Substitutions in a minibinder against a phosphotyrosine protein phosphatase

The target is a phosphotyrosine protein phosphatase I domain-containing protein from unclassified Deltaproteobacteria, possibly just one domain of it: MKKVIFLCLGNSCRSQMAEAFAKMYGKGIIEAYSAGARPAGYVHSHTVTVMNEVGVNLGGHTSKPIDRNFLEQMDWVVTMTRESRAVVSSLPSHIHCVHWDVDDPVFVFGKEERVLQAFRLTRDHIKKKVLALIEDIKQRD

The starting binder is a 66-residue helical design: QQKKLSKDQKTNAENFEHLLVIFSKDGDKKVIKELKELLKKAKEGDEKAIEEFKKIAQEYKKKHYQ

Computed backbone of the complex, before any changes:
């Protein structure tokens, strides 16, 4: 199995969604992890809500900091935040480093339905990215 | 006297509070102090505080997190 870690800013939304989808759709292919450049210390309530809507349970998921030594053990590092660029750029060259340009819905304000919809759009975007990554990993084997 | 917030105000305050936790880790003390004052006002139902927080958060996102 390939070790894949997803990095975002707070490890409360985007990287949590990515980890969960990678565990679900990449079973037997991906050993999935996540971390945050500025960990919130918890998974965002709207992340839990919108993932539950598609039958994905985030029970046991935690918000945690980036550990450089752990990154060095990965086959793939996927980043969704500028904050992690310096750490990622210093990794050994055999590690596949990929950047995903995915909006962080925590910056969206307004009516509750608008905010939840931003989380849903991020969820759906990340699902597509994860499915594509799984296919890329399979082709390289 | 307890302040009653709308569902929209509660949702915005949650994201507001979440971002403040994240921003506090970078050590930009001036921005953090201002955001803390705005959060306090937003929890009192001040709609202008939510709009001002949004403006500051979007600027900070562009500069530091995009």
């Amino acid at each position: 199995m390939k070790k894949v870690i997803f990095l975002c800013l707070g490890n409360s939304c985007r990287s949590q969604m990515a980890e969960a989808f990678a565990k679900m759709y990449g079973k037997g292919i991906i050993e999935a992890y996540s971390a945050g450049a500025r960990p919130a210390g918890y998974v965002h309530s709207h992340t839990v809500t919108v993932m539950n809507e598609v039958g994905v349970n985030l029970g046991g998921h935690t918000s945690k900091p980036i550990d450089r030594n752990f990154l060095e053990q990965m086959d793939w590092v996927v980043t969704m935040t500028r904050e992690s660029r310096a750490v990622v750029s210093s990794l050994p060259s055999h590690i596949h480093c990929v950047h995903w340009d995915v909006d962080d819905p925590v910056f969206v304000f307004g009516k509750e339905e608008r905010v939840l919809q931003a989380f849903r759009l991020t969820r759906d975007h990340i699902k597509k990215k994860v499915l594509a990554l799984i296919e890329d990993i399979k082709q390289r084997d | 006297q307890q302040k009653k917030l709308s569902k929209d105000q509660k949702t915005n305050a949650e994201n507001f509070e979440h971002l403040l936790v994240i921003f506090s880790k970078d050590g930009d003390k001036k921005v953090i102090k201002e955001l803390k004052e705005l959060l306090k006002k937003a929890k009192e139902g001040d709609e202008k505080a939510i709009e001002e927080f949004k403006k500051i958060a979007q600027e900070y996102k562009k500069k530091h997190y995009q």

The site is built largely from target loops. One contributes L9, G10 and S12, another R38, P39, A40, Y42 and H44, with S45 and H46 in the helix that follows. Alongside runs a mostly hydrophobic stretch from V106 to F109, leading through G110 and K111 into a helix that carries E112, V115 and F119. The binder lays its first helix across this surface, while its third helix reaches target F107 and F109 and, near its end, target L9 and R82.

All structures and outcomes here are computed predictions, not measurements. Each mutant is made from the best design so far, the incumbent, and compared with it.

1. Given N15->L, the model expects greatly improved binding. In the middle of the binder's first helix, asparagine hydrogen-bonds to target H44 and the backbone of target V108, and rests against target F109. Leucine gives up those bonds and packs among target H44, V106, F109, V115 and F119. Binder I22 also gains contact with target A40, and binder A57 with target F109. The likely explanation is that this mostly nonpolar pocket rewards a hydrocarbon side chain more than an amide, which must shed water to enter. This mutant becomes the incumbent.

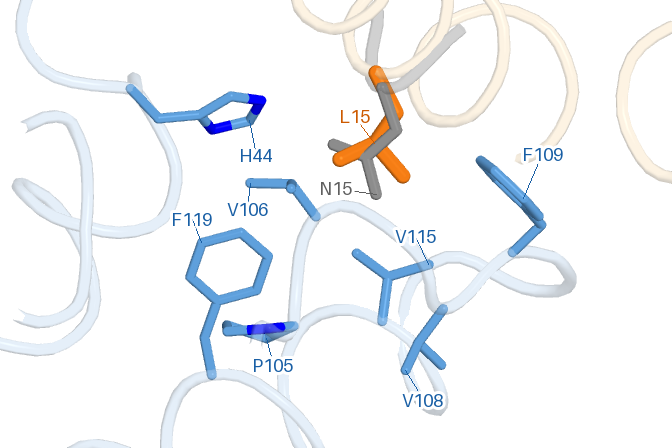
N15->L among target H44, V106, F109, V115 and F119, with the old side chain in gray, the new one in orange and target residues in blue. These views use one predicted model apiece and draw its polar contacts as dashes; some don't hold up in repeat predictions, and the text doesn't count them.

2. In the presence of K54->R, predicted binding appears essentially unaffected. This position, on the binder's third helix, leans on target F109 with either side chain. Both are long and positively charged, so arginine seems to offer the ring little that lysine does not. The incumbent stays.

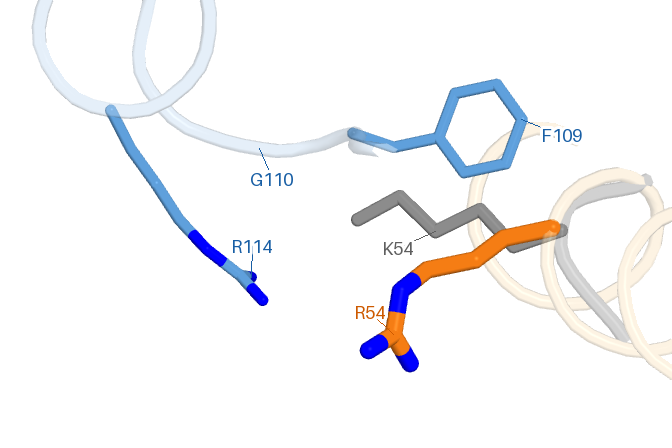
K54->R beside target F109, G110 and R114.

3. The predicted effect of E14->T on binding is neutral. On the first helix, glutamate hydrogen-bonds to target S45, whereas the shorter threonine only grazes target H44 and S45. Binder L15 also slips off target H44, and binder I22 off target A40. The hydrogen bond seems to be worth little, perhaps because water can replace it. The binder keeps E14.

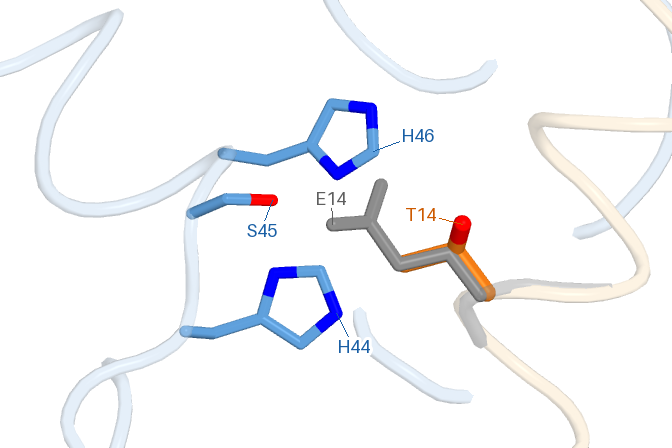
E14->T next to target H44, S45 and H46.

4. Given I22->F, the model expects sharply diminished binding. Farther along the first helix, isoleucine nestles against target L9, G10, R38 and A40. Phenylalanine keeps L9 and G10 but no longer packs on R38 or A40, although its backbone hydrogen-bonds to R38. Elsewhere, binder V21 loses target A40, and new contacts, including binder H18 with target A40 and binder Y65 with target R38, do not compensate. A broad, rigid ring probably fits poorly between these target loops, and isoleucine is retained.

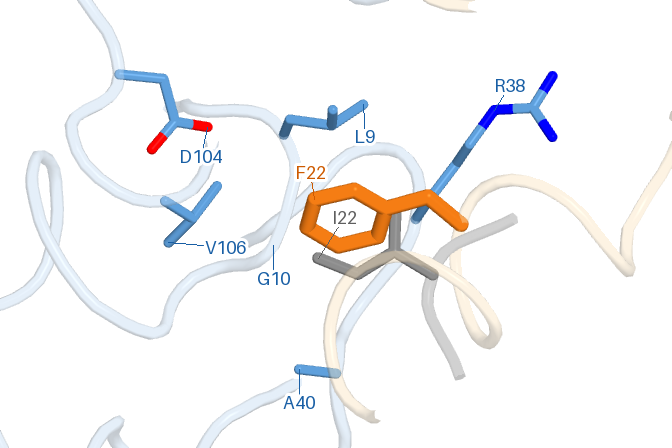
I22->F near target L9, G10, R38 and A40.

5. In the presence of T11->V, modelled binding appears unchanged. In the incumbent, this first-helix threonine hydrogen-bonds to target E112 and packs against target E112 and V115. Valine has nearly the same shape, with a methyl in place of the hydroxyl, so it keeps the packing and drops the bond. That suggests the fit matters more here than the hydroxyl. Threonine stays.

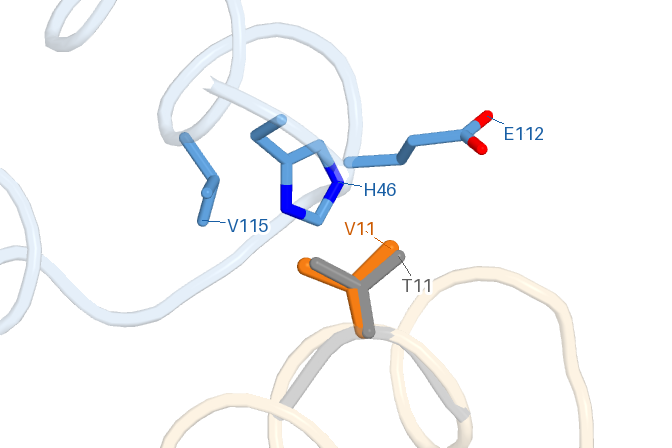
T11->V beside target H46, E112 and V115.

6. The predicted effect of T11->K on binding is strongly negative. Lysine replaces the hydrogen bond to target E112 with a salt bridge and touches target H46, but loses target V115. Since valine keeps that contact at no apparent cost, a reasonable inference is that the spot needs a compact side chain against V115. Pairing opposite charges is not enough, and the substitution is dropped.

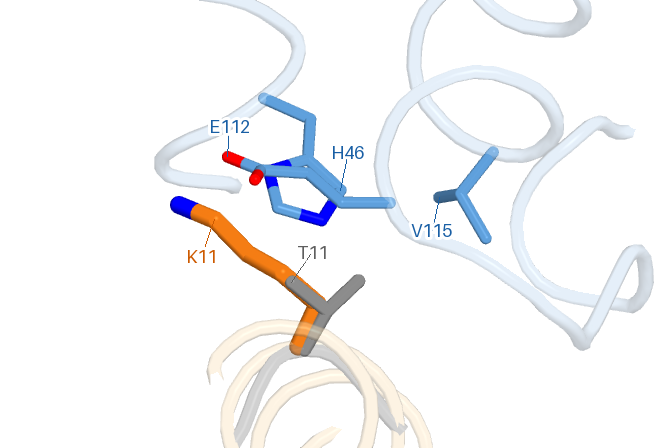
T11->K with target H46, E112 and V115.

7. Given Q2->M/I50->M, the model expects improved binding. Position 2 lies in the loop at the binder's N-terminus and position 50 in its third helix. Neither makes steady contact with the target before or after, so the contacts do not explain the gain. Because the substitutions arrive together, neither can be credited alone. Both are carried forward with L15 in the new incumbent.

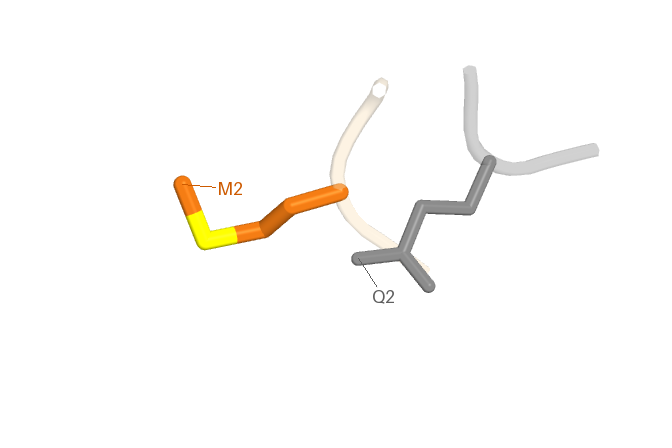
Q2->M, with the old binder laid onto the new pose and no target residue close enough to be drawn.

8. In the presence of K54->M, predicted binding appears about the same. Methionine removes the positive charge but keeps a long, flexible chain against target F109, and binder H18 picks up packing with target S12. Charge at this third-helix position seems to matter little. The incumbent keeps its lysine.

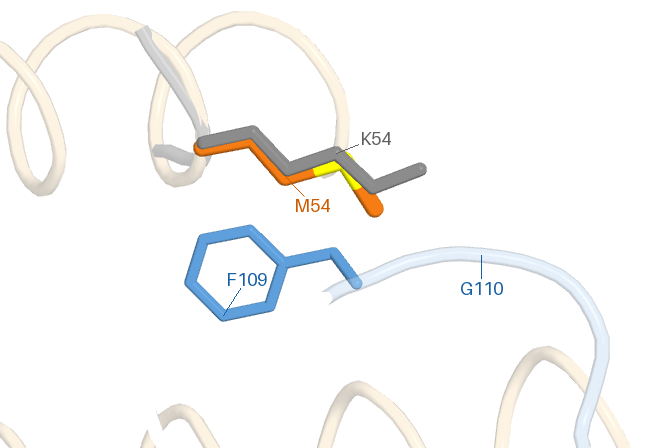
K54->M beside target F109 and G110.

9. The modelled effect of E34->K on binding is neutral. This reverses a charge on the binder's second helix, where neither side chain has any lasting contact with the target. There is no direct interaction to gain or lose, and the incumbent is unchanged.

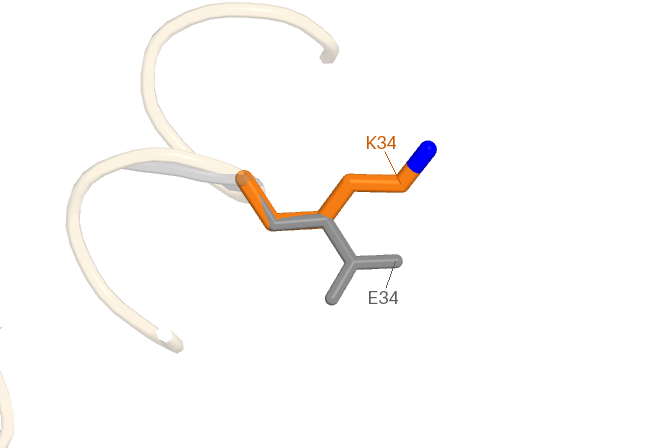
E34->K, with no target residue near enough to be drawn.

10. Given T11->V, now in the methionine-bearing incumbent, the model expects unaltered binding. Valine again loses the hydrogen bond to target E112 while packing on target E112 and V115, and this time also reaches target H46. The agreement across backgrounds supports the idea that a small, branched side chain suffices, polar or not. T11 remains.

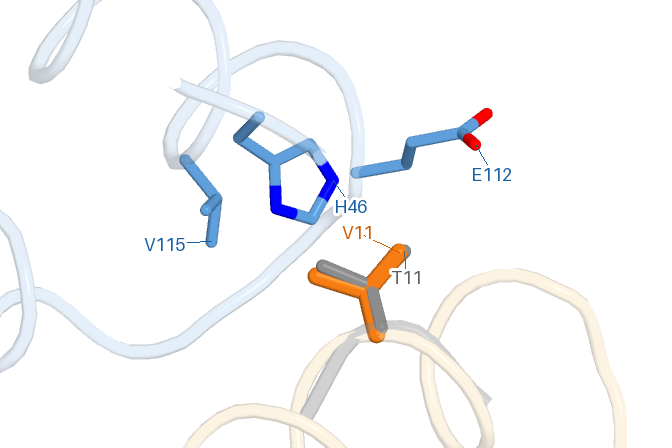
T11->V against target H46, E112 and V115.

11. In the presence of F16->Y, predicted binding appears unaffected. Either ring reaches from the first helix to target F109, although binder A57 loses its own contact with F109 in the mutant. The added hydroxyl finds no hydrogen-bond partner on the target, so the shared ring is probably what counts. Phenylalanine is kept.

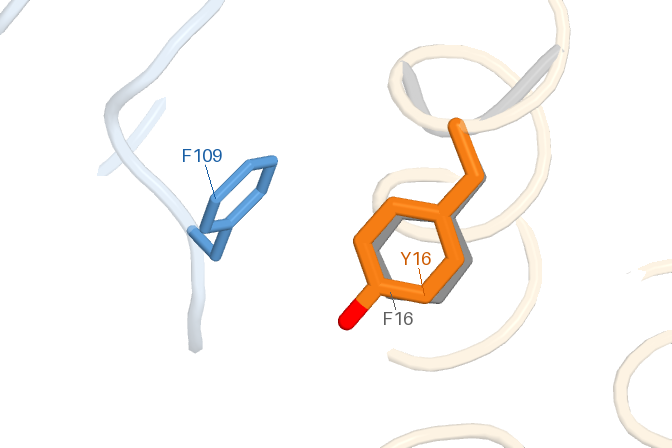
F16->Y next to target F109.

12. The predicted effect of T11->K in the current incumbent is strongly negative. Lysine only packs against target E112, with no salt bridge this time, and again loses target V115. Its neighbours shift too: binder E14 lets go of target H44 and S45, and binder L15 of target V106. The long, charged chain may be unsettling this part of the helix. Threonine stays in place.

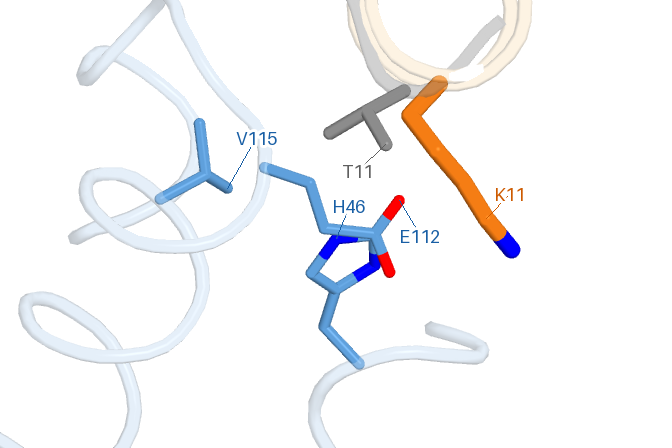
T11->K near target H46, E112 and V115.

13. Given L15->S, the model expects greatly diminished binding. Serine retains target F109 but loses leucine's contacts with target H44, V106, V115 and F119. Binder T11 gains target H46 and binder E14 bonds to the backbone of target S45, while binder Y65 loses target F107. Like the original asparagine, serine is polar and smaller than leucine, and it probably leaves the hydrophobic pocket underfilled. L15 is retained.

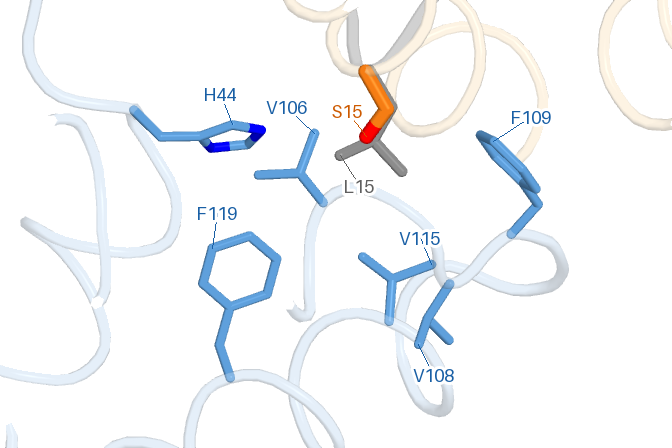
L15->S among target H44, V106, F109, V115 and F119.

14. In the presence of I22->L, predicted binding appears diminished. Leucine holds on to target A40 but loses target L9, G10 and R38. Binder L15 also loses target H44, and binder A57 and Q58 lose target F109. Leucine matches isoleucine in size and hydrophobic character but branches one carbon farther from the backbone. Together with the phenylalanine result, this points to a spot that selects for shape. The incumbent stands.

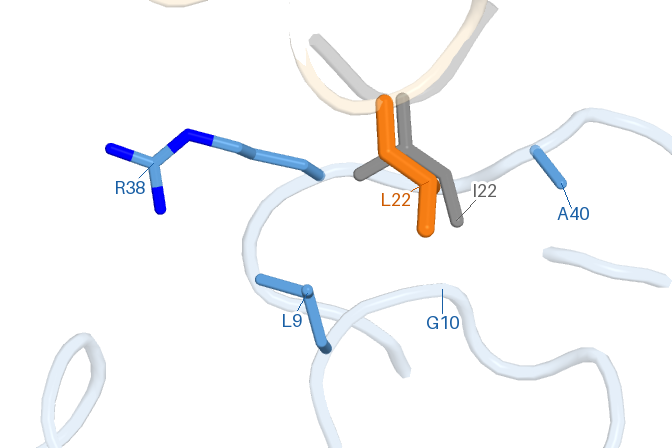
I22->L beside target L9, G10, R38 and A40.

15. The predicted effect of K54->V on binding is neutral. Even short valine reaches target F109, though nearby binder A57 and Q58 lose contact with that ring. Lysine, arginine, methionine and valine all fare alike, suggesting that some modest contact with F109 is all this position supplies. Lysine stays.

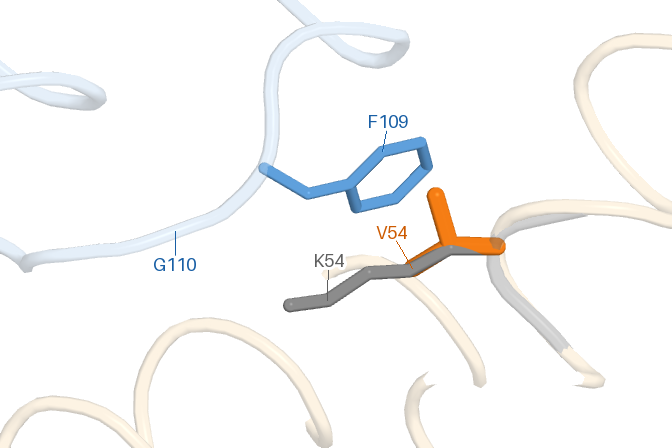
K54->V near target F109 and G110.

16. Given L19->E, the model expects severely diminished binding. One helical turn beyond L15, this leucine lies on target V106, F107 and F109. Glutamate still touches both rings but loses V106. Binder H18 gains packing on target S12 but loses its hydrogen bond to target Y42, binder T11 loses its bond to target E112, and binder I22 leaves target G10. Pressing a carboxylate against a nonpolar surface with no countercharge is probably the main cost. Leucine is kept.

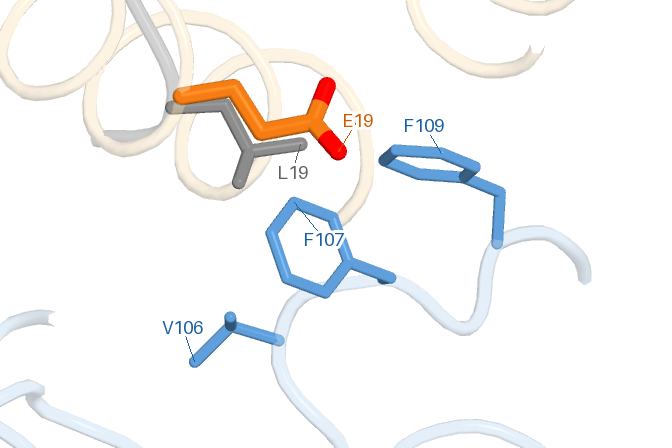
L19->E against target V106, F107 and F109.

The best design overall carries Q2->M/N15->L/I50->M. It is predicted to bind far better than the starting binder, and its modelled interface is a confident one.

Its sequence is: QMKKLSKDQKTNAELFEHLLVIFSKDGDKKVIKELKELLKKAKEGDEKAMEEFKKIAQEYKKKHYQ

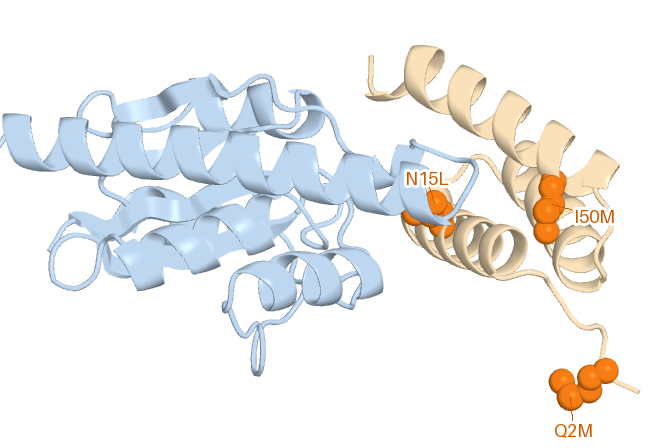
The whole final complex, with the target in pale blue, the binder in pale orange and the side chains that differ from the start as orange spheres.

For this target, the predictions favor a helix with a closely fitted hydrophobic face, carried by binder positions 15, 19 and 22. Position 15 does best with leucine in the pocket formed by target H44, V106, F109, V115 and F119. Position 19 favors leucine over target V106, F107 and F109. Position 22 favors isoleucine against target L9, G10, R38 and A40. Binder position 11 adds support through a compact, branched residue, threonine or valine, touching target V115.

Around that core, the predictions are more permissive. Binder position 14 tolerates threonine, 16 takes phenylalanine or tyrosine, 54 accepts charged or nonpolar side chains, and 34 tolerates a charge reversal. The methionines at 2 and 50 are favored as a pair, for reasons the contacts do not reveal. Binder H18, K25 and D26 make polar contacts with the target's loops, but their importance is untested.

The substitutions the predictions disfavor are small polar residues at binder position 15, glutamate at 19, phenylalanine or even leucine at 22, and lysine at 11, despite the nearby target E112. Throughout, well-fitted nonpolar packing appears to count for more than any single hydrogen bond or salt bridge tested.